# Fitting an antibody to a nucleoside diphosphate kinase regulator

A loop glutamate, held between positive charges from the antibody's heavy chain (HC) and light chain (LC), marks this site on the nucleoside diphosphate kinase regulator from Marinoscillum. All structures and binding effects here are a prediction model's presumably reasonable guesses, not measurements.

Target: MNRRLITIIDYERLLALKELALLTTETSENVRKLYTELMHAHMLKPGYISENAITMNSRILLRELHTGRQIDLTITYPRDSNAMERRVSVFSEIGTALLGKLVGDRVSWKIKDREAHFEILEVLYQPEAVGHFNL

Starting antibody Fv: VH: QVQLQQSGPGLVKPSQTLSLTCTVAGGSISDDYSLNSWIRQPAGKGLEWIGRISYDGKLYYNPSLKSRVTISVDTSKNQFSLRLSSVTAEDTAVYYCARKIAYDIGTPYRMHVWGKGTTVTVSS VL: AIRMTQSPSSLSASVGDRVTITCQASQDIFSLLNWYQQKPGKAPKLLIYVTSRLQTGVPSRFSGSGFGTDFTFTISSLQPEDIATYYCQQSFQMDRTFGQGTKLEIK

Numbering runs sequentially along each chain. Antibody residues are marked HC or LC; unmarked ones, like that glutamate, E51, are the target's.

## Variant 1

Q: HC K100 pairs with E51, HC R110 bonds to E122 and N52, and LC D95 grazes Y48. What follows from K to Y at HC position 100, R to Y at HC 110 and D to S at LC 95?

A: A much weaker binder is expected, with no reliable placement. Lost salt bridges are a plausible cause, though no substitution is isolated.

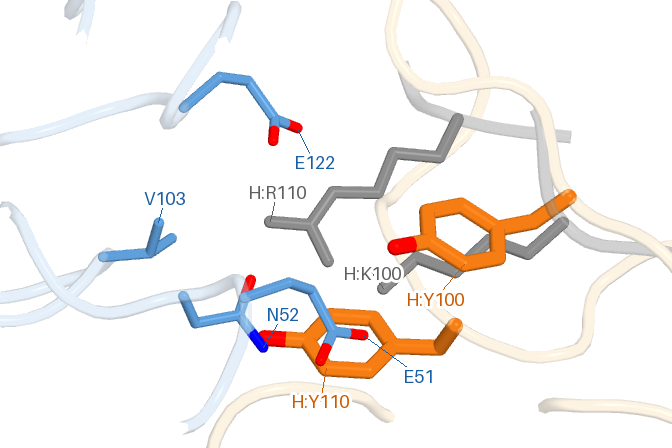
HC Y100 and Y110 overlaid on the earlier pose near E51 and E122, with old side chains gray, new orange and target blue. Only one of the repeated predictions is pictured each time, with dashes for its possible hydrogen bonds; only those that persist from model to model count as bonds in the text.

## Variant 2

Q: HC S54 rests against V130. What does S to L at position 54 do?

A: The variant is expected to bind more weakly. Its placement is uncertain, but leucine may be too bulky here.

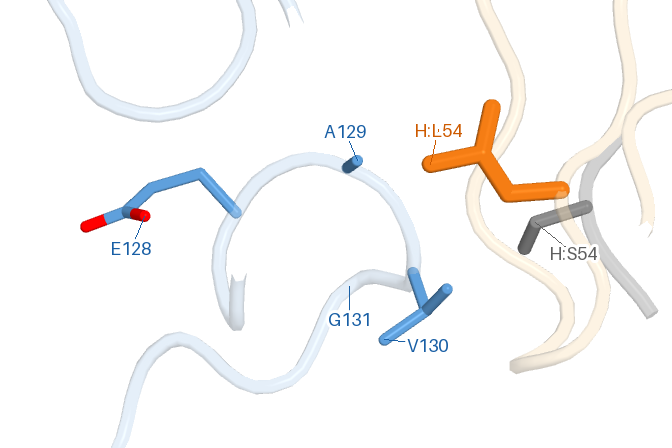
HC L54 near V130, overlaid on the earlier pose.

## Variant 3

Q: HC Y33 touches Y125 and V130; LC R96 pairs with E51. What about Y to F at HC position 33 with R to S at LC 96?

A: Expect a weaker binder. No clear pose emerges; losing the charge beside E51 may matter more than losing the hydroxyl.

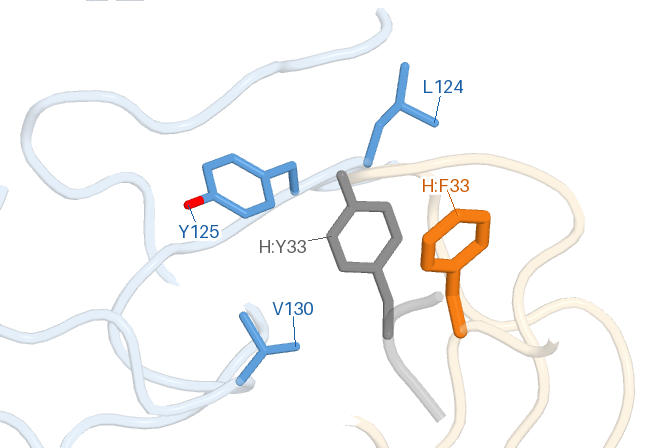
HC F33 near Y125 and V130, overlaid on the earlier pose.

## Variant 4

Q: LC F30 contacts R3, L5 and H42; LC M94 contacts G47 and Y48. How do F to D at position 30 and M to E at 94 fare?

A: Predicted binding weakens, and the pose is unresolved. Carboxylates probably replace these nonpolar contacts poorly.

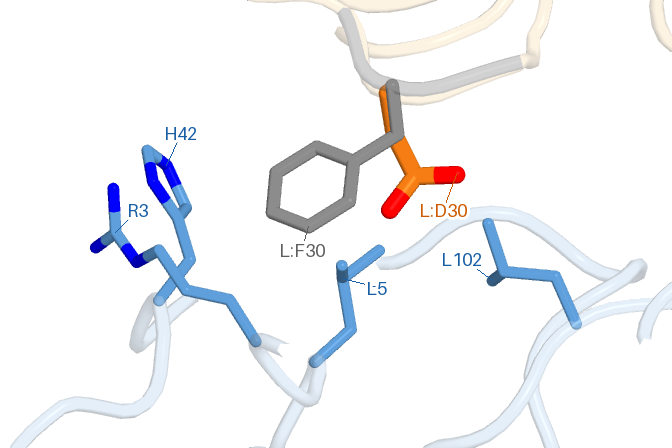
LC D30 near R3, L5 and H42, overlaid on the earlier pose.

## Variant 5

Q: HC R52 hydrogen-bonds to the A129 backbone; LC M94 meets G47 and Y48. What comes of R to I at HC position 52 with M to F at LC 94?

A: This is expected to be a far weaker binder, with no dependable pose. Isoleucine cannot supply that bond, and the rigid ring may fit badly.

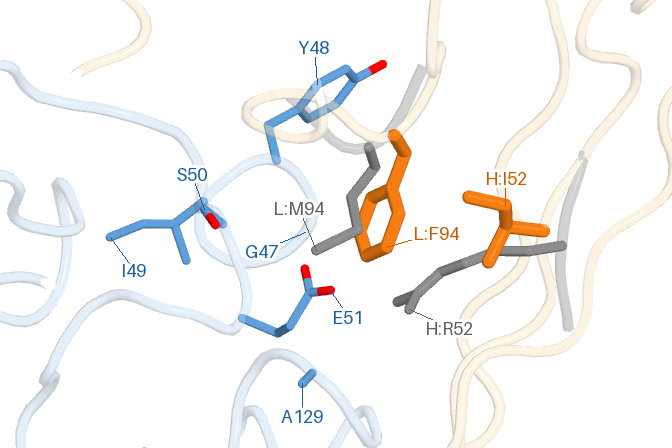
HC I52 and LC F94 near A129 and G47, overlaid on the earlier pose.

## Variant 6

Q: HC R110 pairs with E122, and LC R96 with E51. What about R to S at HC position 110 with R to H at LC 96?

A: Weaker binding is expected. Placement is uncertain, but neither serine nor mostly neutral histidine is likely to preserve a salt bridge.

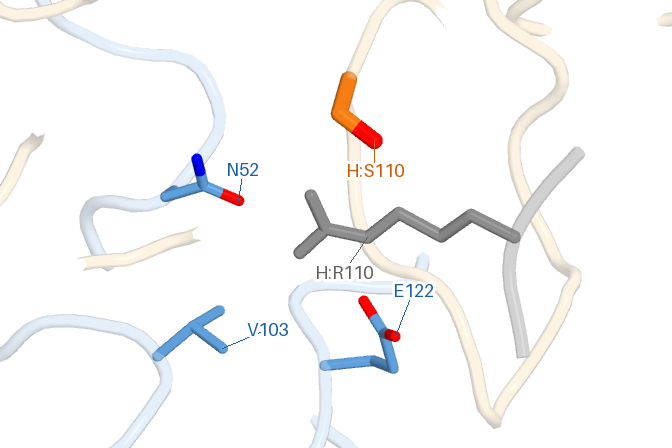
HC S110 near N52 and E122, overlaid on the earlier pose.

## Variant 7

Q: HC Y33 and S54 touch V130; LC F30 touches R3, L5 and H42. What follows from Y to D at HC position 33, S to A at HC 54 and F to Y at LC 30?

A: Expected binding is about unchanged, so the starting design stays. HC D33 only skims Y125 and V130, HC A54 keeps V130, and LC Y30 trades H42 for N2 and L102. Gains and losses may cancel.

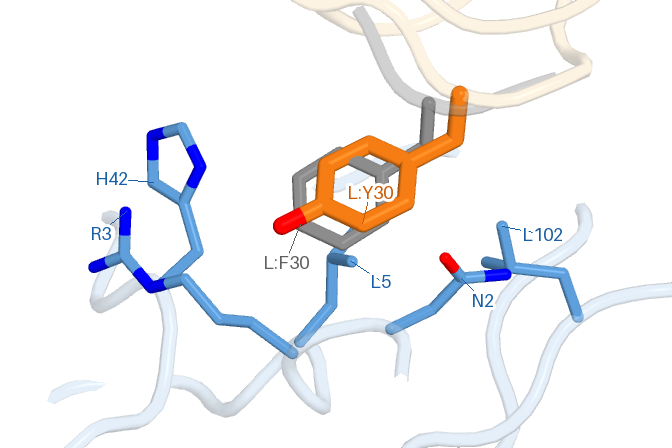
LC Y30 with N2, R3, L5, H42 and L102.

## Variant 8

Q: HC D56 brushes V130, G131 and H132. What does D to T at position 56 do?

A: The variant is expected to be a much stronger binder and becomes the best design so far. Threonine lies against V130 and hydrogen-bonds to its backbone, suggesting that a methyl and hydroxyl suit this spot better than a charge. Elsewhere, HC R52 gains a salt bridge to E51, while HC Y55 loses its bond to H132.

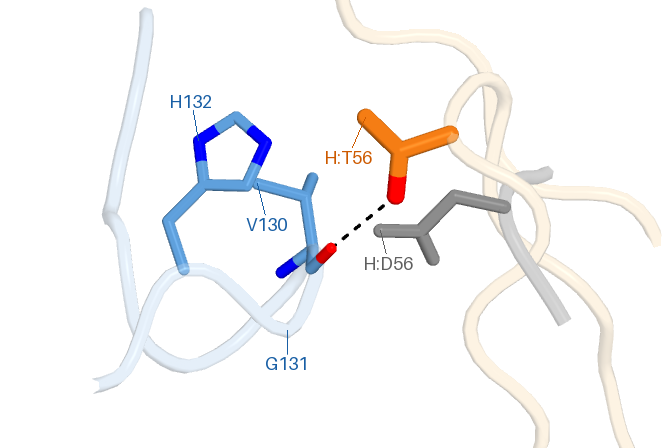
HC T56 with V130, G131 and H132.

## Variant 9

Q: LC R53 now pairs with E119, and LC R96 with E51. How do R to E at position 53 and R to M at 96 fare?

A: A far weaker binder is predicted, without a settled pose. Both positive charges disappear, and the new glutamate probably repels E119.

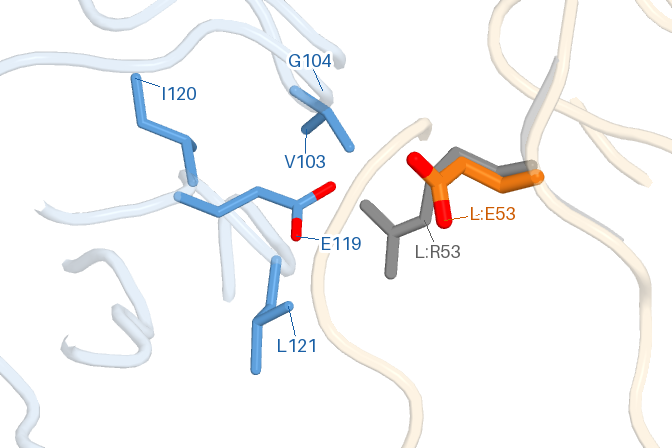
LC E53 near E119, overlaid on the earlier pose.

## Variant 10

Q: HC Y33 contacts L124 and Y125; HC I105 contacts L61 and D72. What about Y to V at position 33 with I to L at 105?

A: Expected binding falls sharply. Valine makes no lasting contact and leucine merely grazes R59, so lost packing is the likely cause.

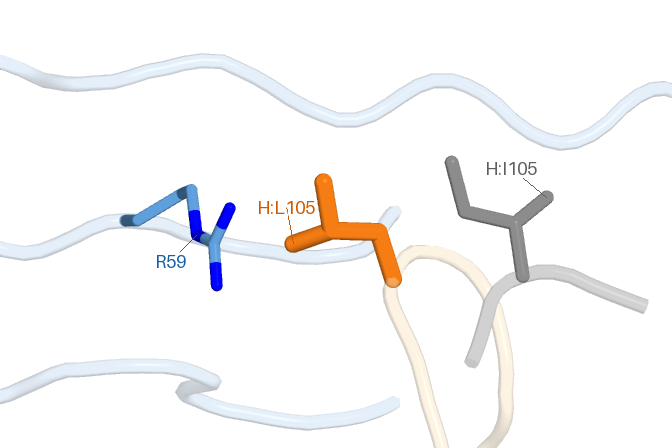
HC L105 near R59, with the old binder overlaid on the new pose.

## Variant 11

Q: LC V50 rests on V103, while LC Q93 and M94 brush the Y48 region. What follows from V to W at position 50, Q to W at 93 and M to Q at 94?

A: Expect a much weaker binder. The pose is unreliable, though the bulky tryptophans may crowd the interface.

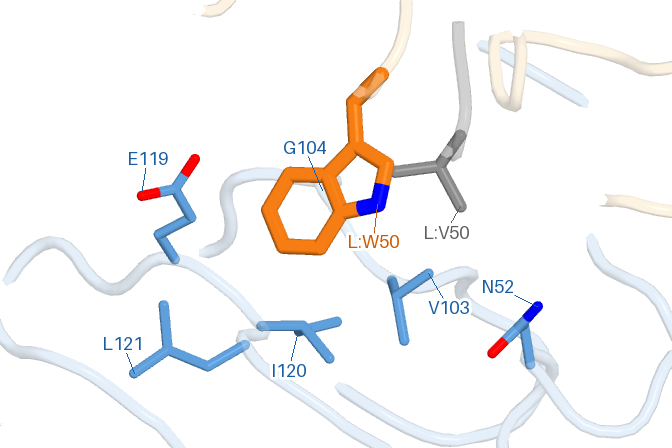
LC W50 with V103, G104 and E119.

## Variant 12

Q: HC P108 skims Q70; LC F30 and L32 share L102, among other contacts. What about P to A at HC position 108, F to P at LC 30 and L to F at LC 32?

A: Binding is expected to be far weaker, with no clear placement. Removing and adding prolines could reshape both loops.

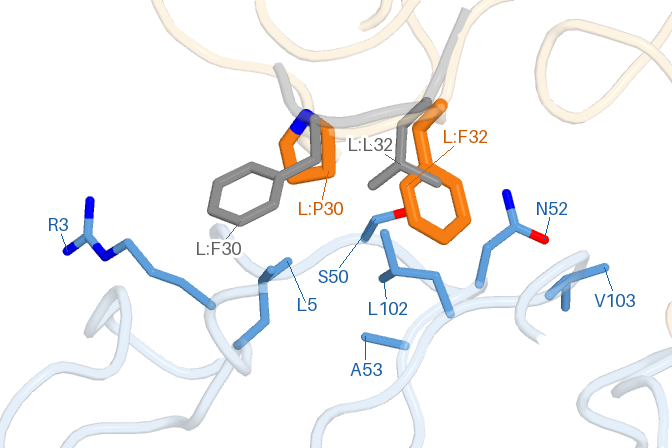
LC P30 and F32 near L5, N52 and L102, overlaid on the earlier pose.

## Variant 13

Q: HC K58 touches V130, G131 and F133; LC F30 touches R3, L5, H42 and L102. How do K to Y at HC position 58 and F to Y at LC 30 fare?

A: A much stronger binder is expected, and both substitutions carry forward. HC Y58 adds contact with A129, while LC Y30 hydrogen-bonds to H42. The LC S91 and F92 backbones also gain bonds to N52 and S50. Broader packing and new hydrogen bonds may both contribute.

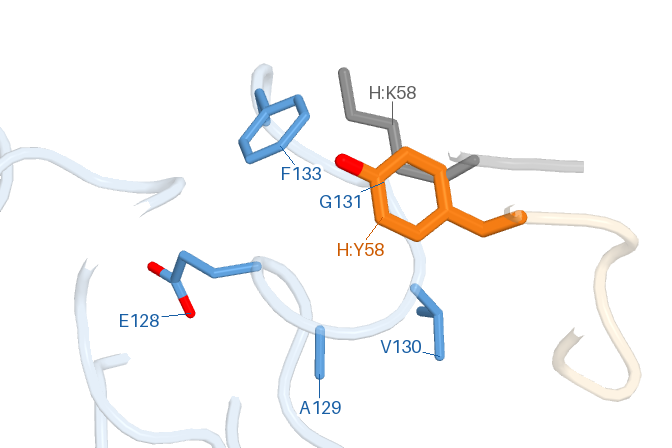
HC Y58 with A129, V130, G131 and F133.

## Variant 14

Q: HC Y58 covers A129, V130, G131 and F133. What does Y to W at position 58 do?

A: Predicted binding is similar, so tyrosine stays. Tryptophan keeps these contacts except A129, suggesting that extra ring area adds little.

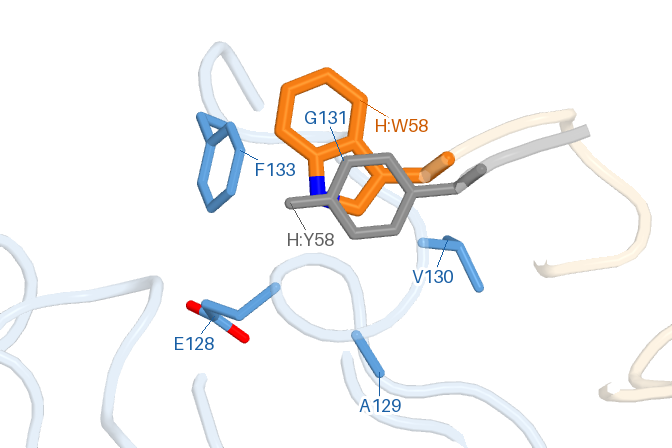
HC W58 with A129, V130, G131 and F133.

## Variant 15

Q: HC I101 and I105 lack persistent target contacts; LC M94 touches A129. What follows from I to Q at HC position 101, I to V at HC 105 and M to R at LC 94?

A: This is expected to be a stronger binder and becomes the best design so far. LC R94 hydrogen-bonds to the backbones of P46, G47, I49 and E128, although LC Y30 loses its H42 bond. Arginine suits backbone carbonyls and may explain the gain, but the HC substitutions, still without stable contacts, could act indirectly.

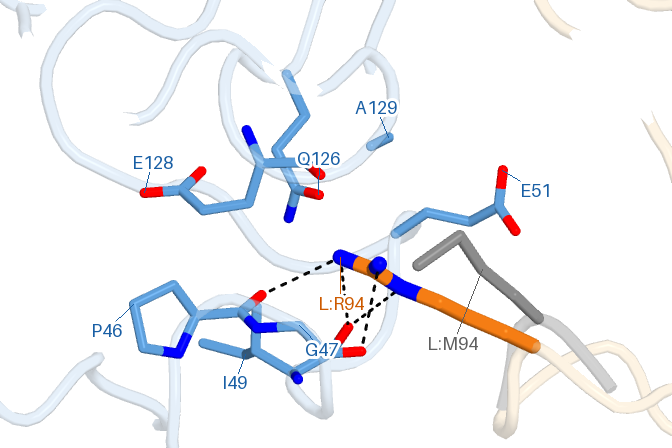
LC R94 with P46, G47, I49 and E128.

## Variant 16

Q: HC R110 pairs with E122; LC R53 bonds to E119 and the I120 and L121 backbones. What about R to Y at HC position 110 with R to K at LC 53?

A: The expectation is a weaker binder. Tyrosine touches E122 without a salt bridge, and lysine keeps E119 but drops the backbone bonds. Either loss could be responsible.

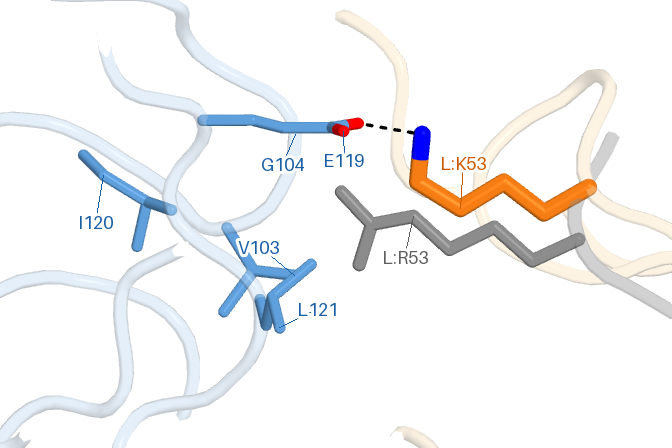
LC K53 with E119, I120 and L121.

## What this target wants

The best design overall is variant 15, expected to bind much more strongly than the start. It carries HC T56, Y58, Q101 and V105 with LC Y30 and R94.

Final design: VH: QVQLQQSGPGLVKPSQTLSLTCTVAGGSISDDYSLNSWIRQPAGKGLEWIGRISYTGYLYYNPSLKSRVTISVDTSKNQFSLRLSSVTAEDTAVYYCARKQAYDVGTPYRMHVWGKGTTVTVSS VL: AIRMTQSPSSLSASVGDRVTITCQASQDIYSLLNWYQQKPGKAPKLLIYVTSRLQTGVPSRFSGSGFGTDFTFTISSLQPEDIATYYCQQSFQRDRTFGQGTKLEIK

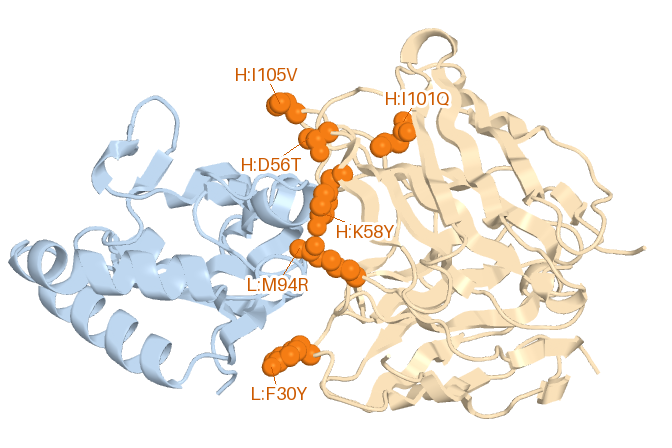
The final complex, target pale blue and binder pale orange, with substituted side chains as orange spheres.

The predictions favor positive charges facing the target's glutamates: HC R52 and LC R96 at E51, HC R110 at E122, and LC R53 at E119. Arginine also appears useful for reaching backbone at LC positions 53 and 94.

Around V130, they favor a small residue at HC 54, threonine at HC 56 (the only gain isolated to one substitution) and an aromatic ring at HC 58. Tyrosine at LC 30 fits beside L102.

They disfavor leucine at HC 54 and combinations that remove salt bridges, strip packing from HC 33 and 105, or put acids, proline or tryptophans at the LC positions tested.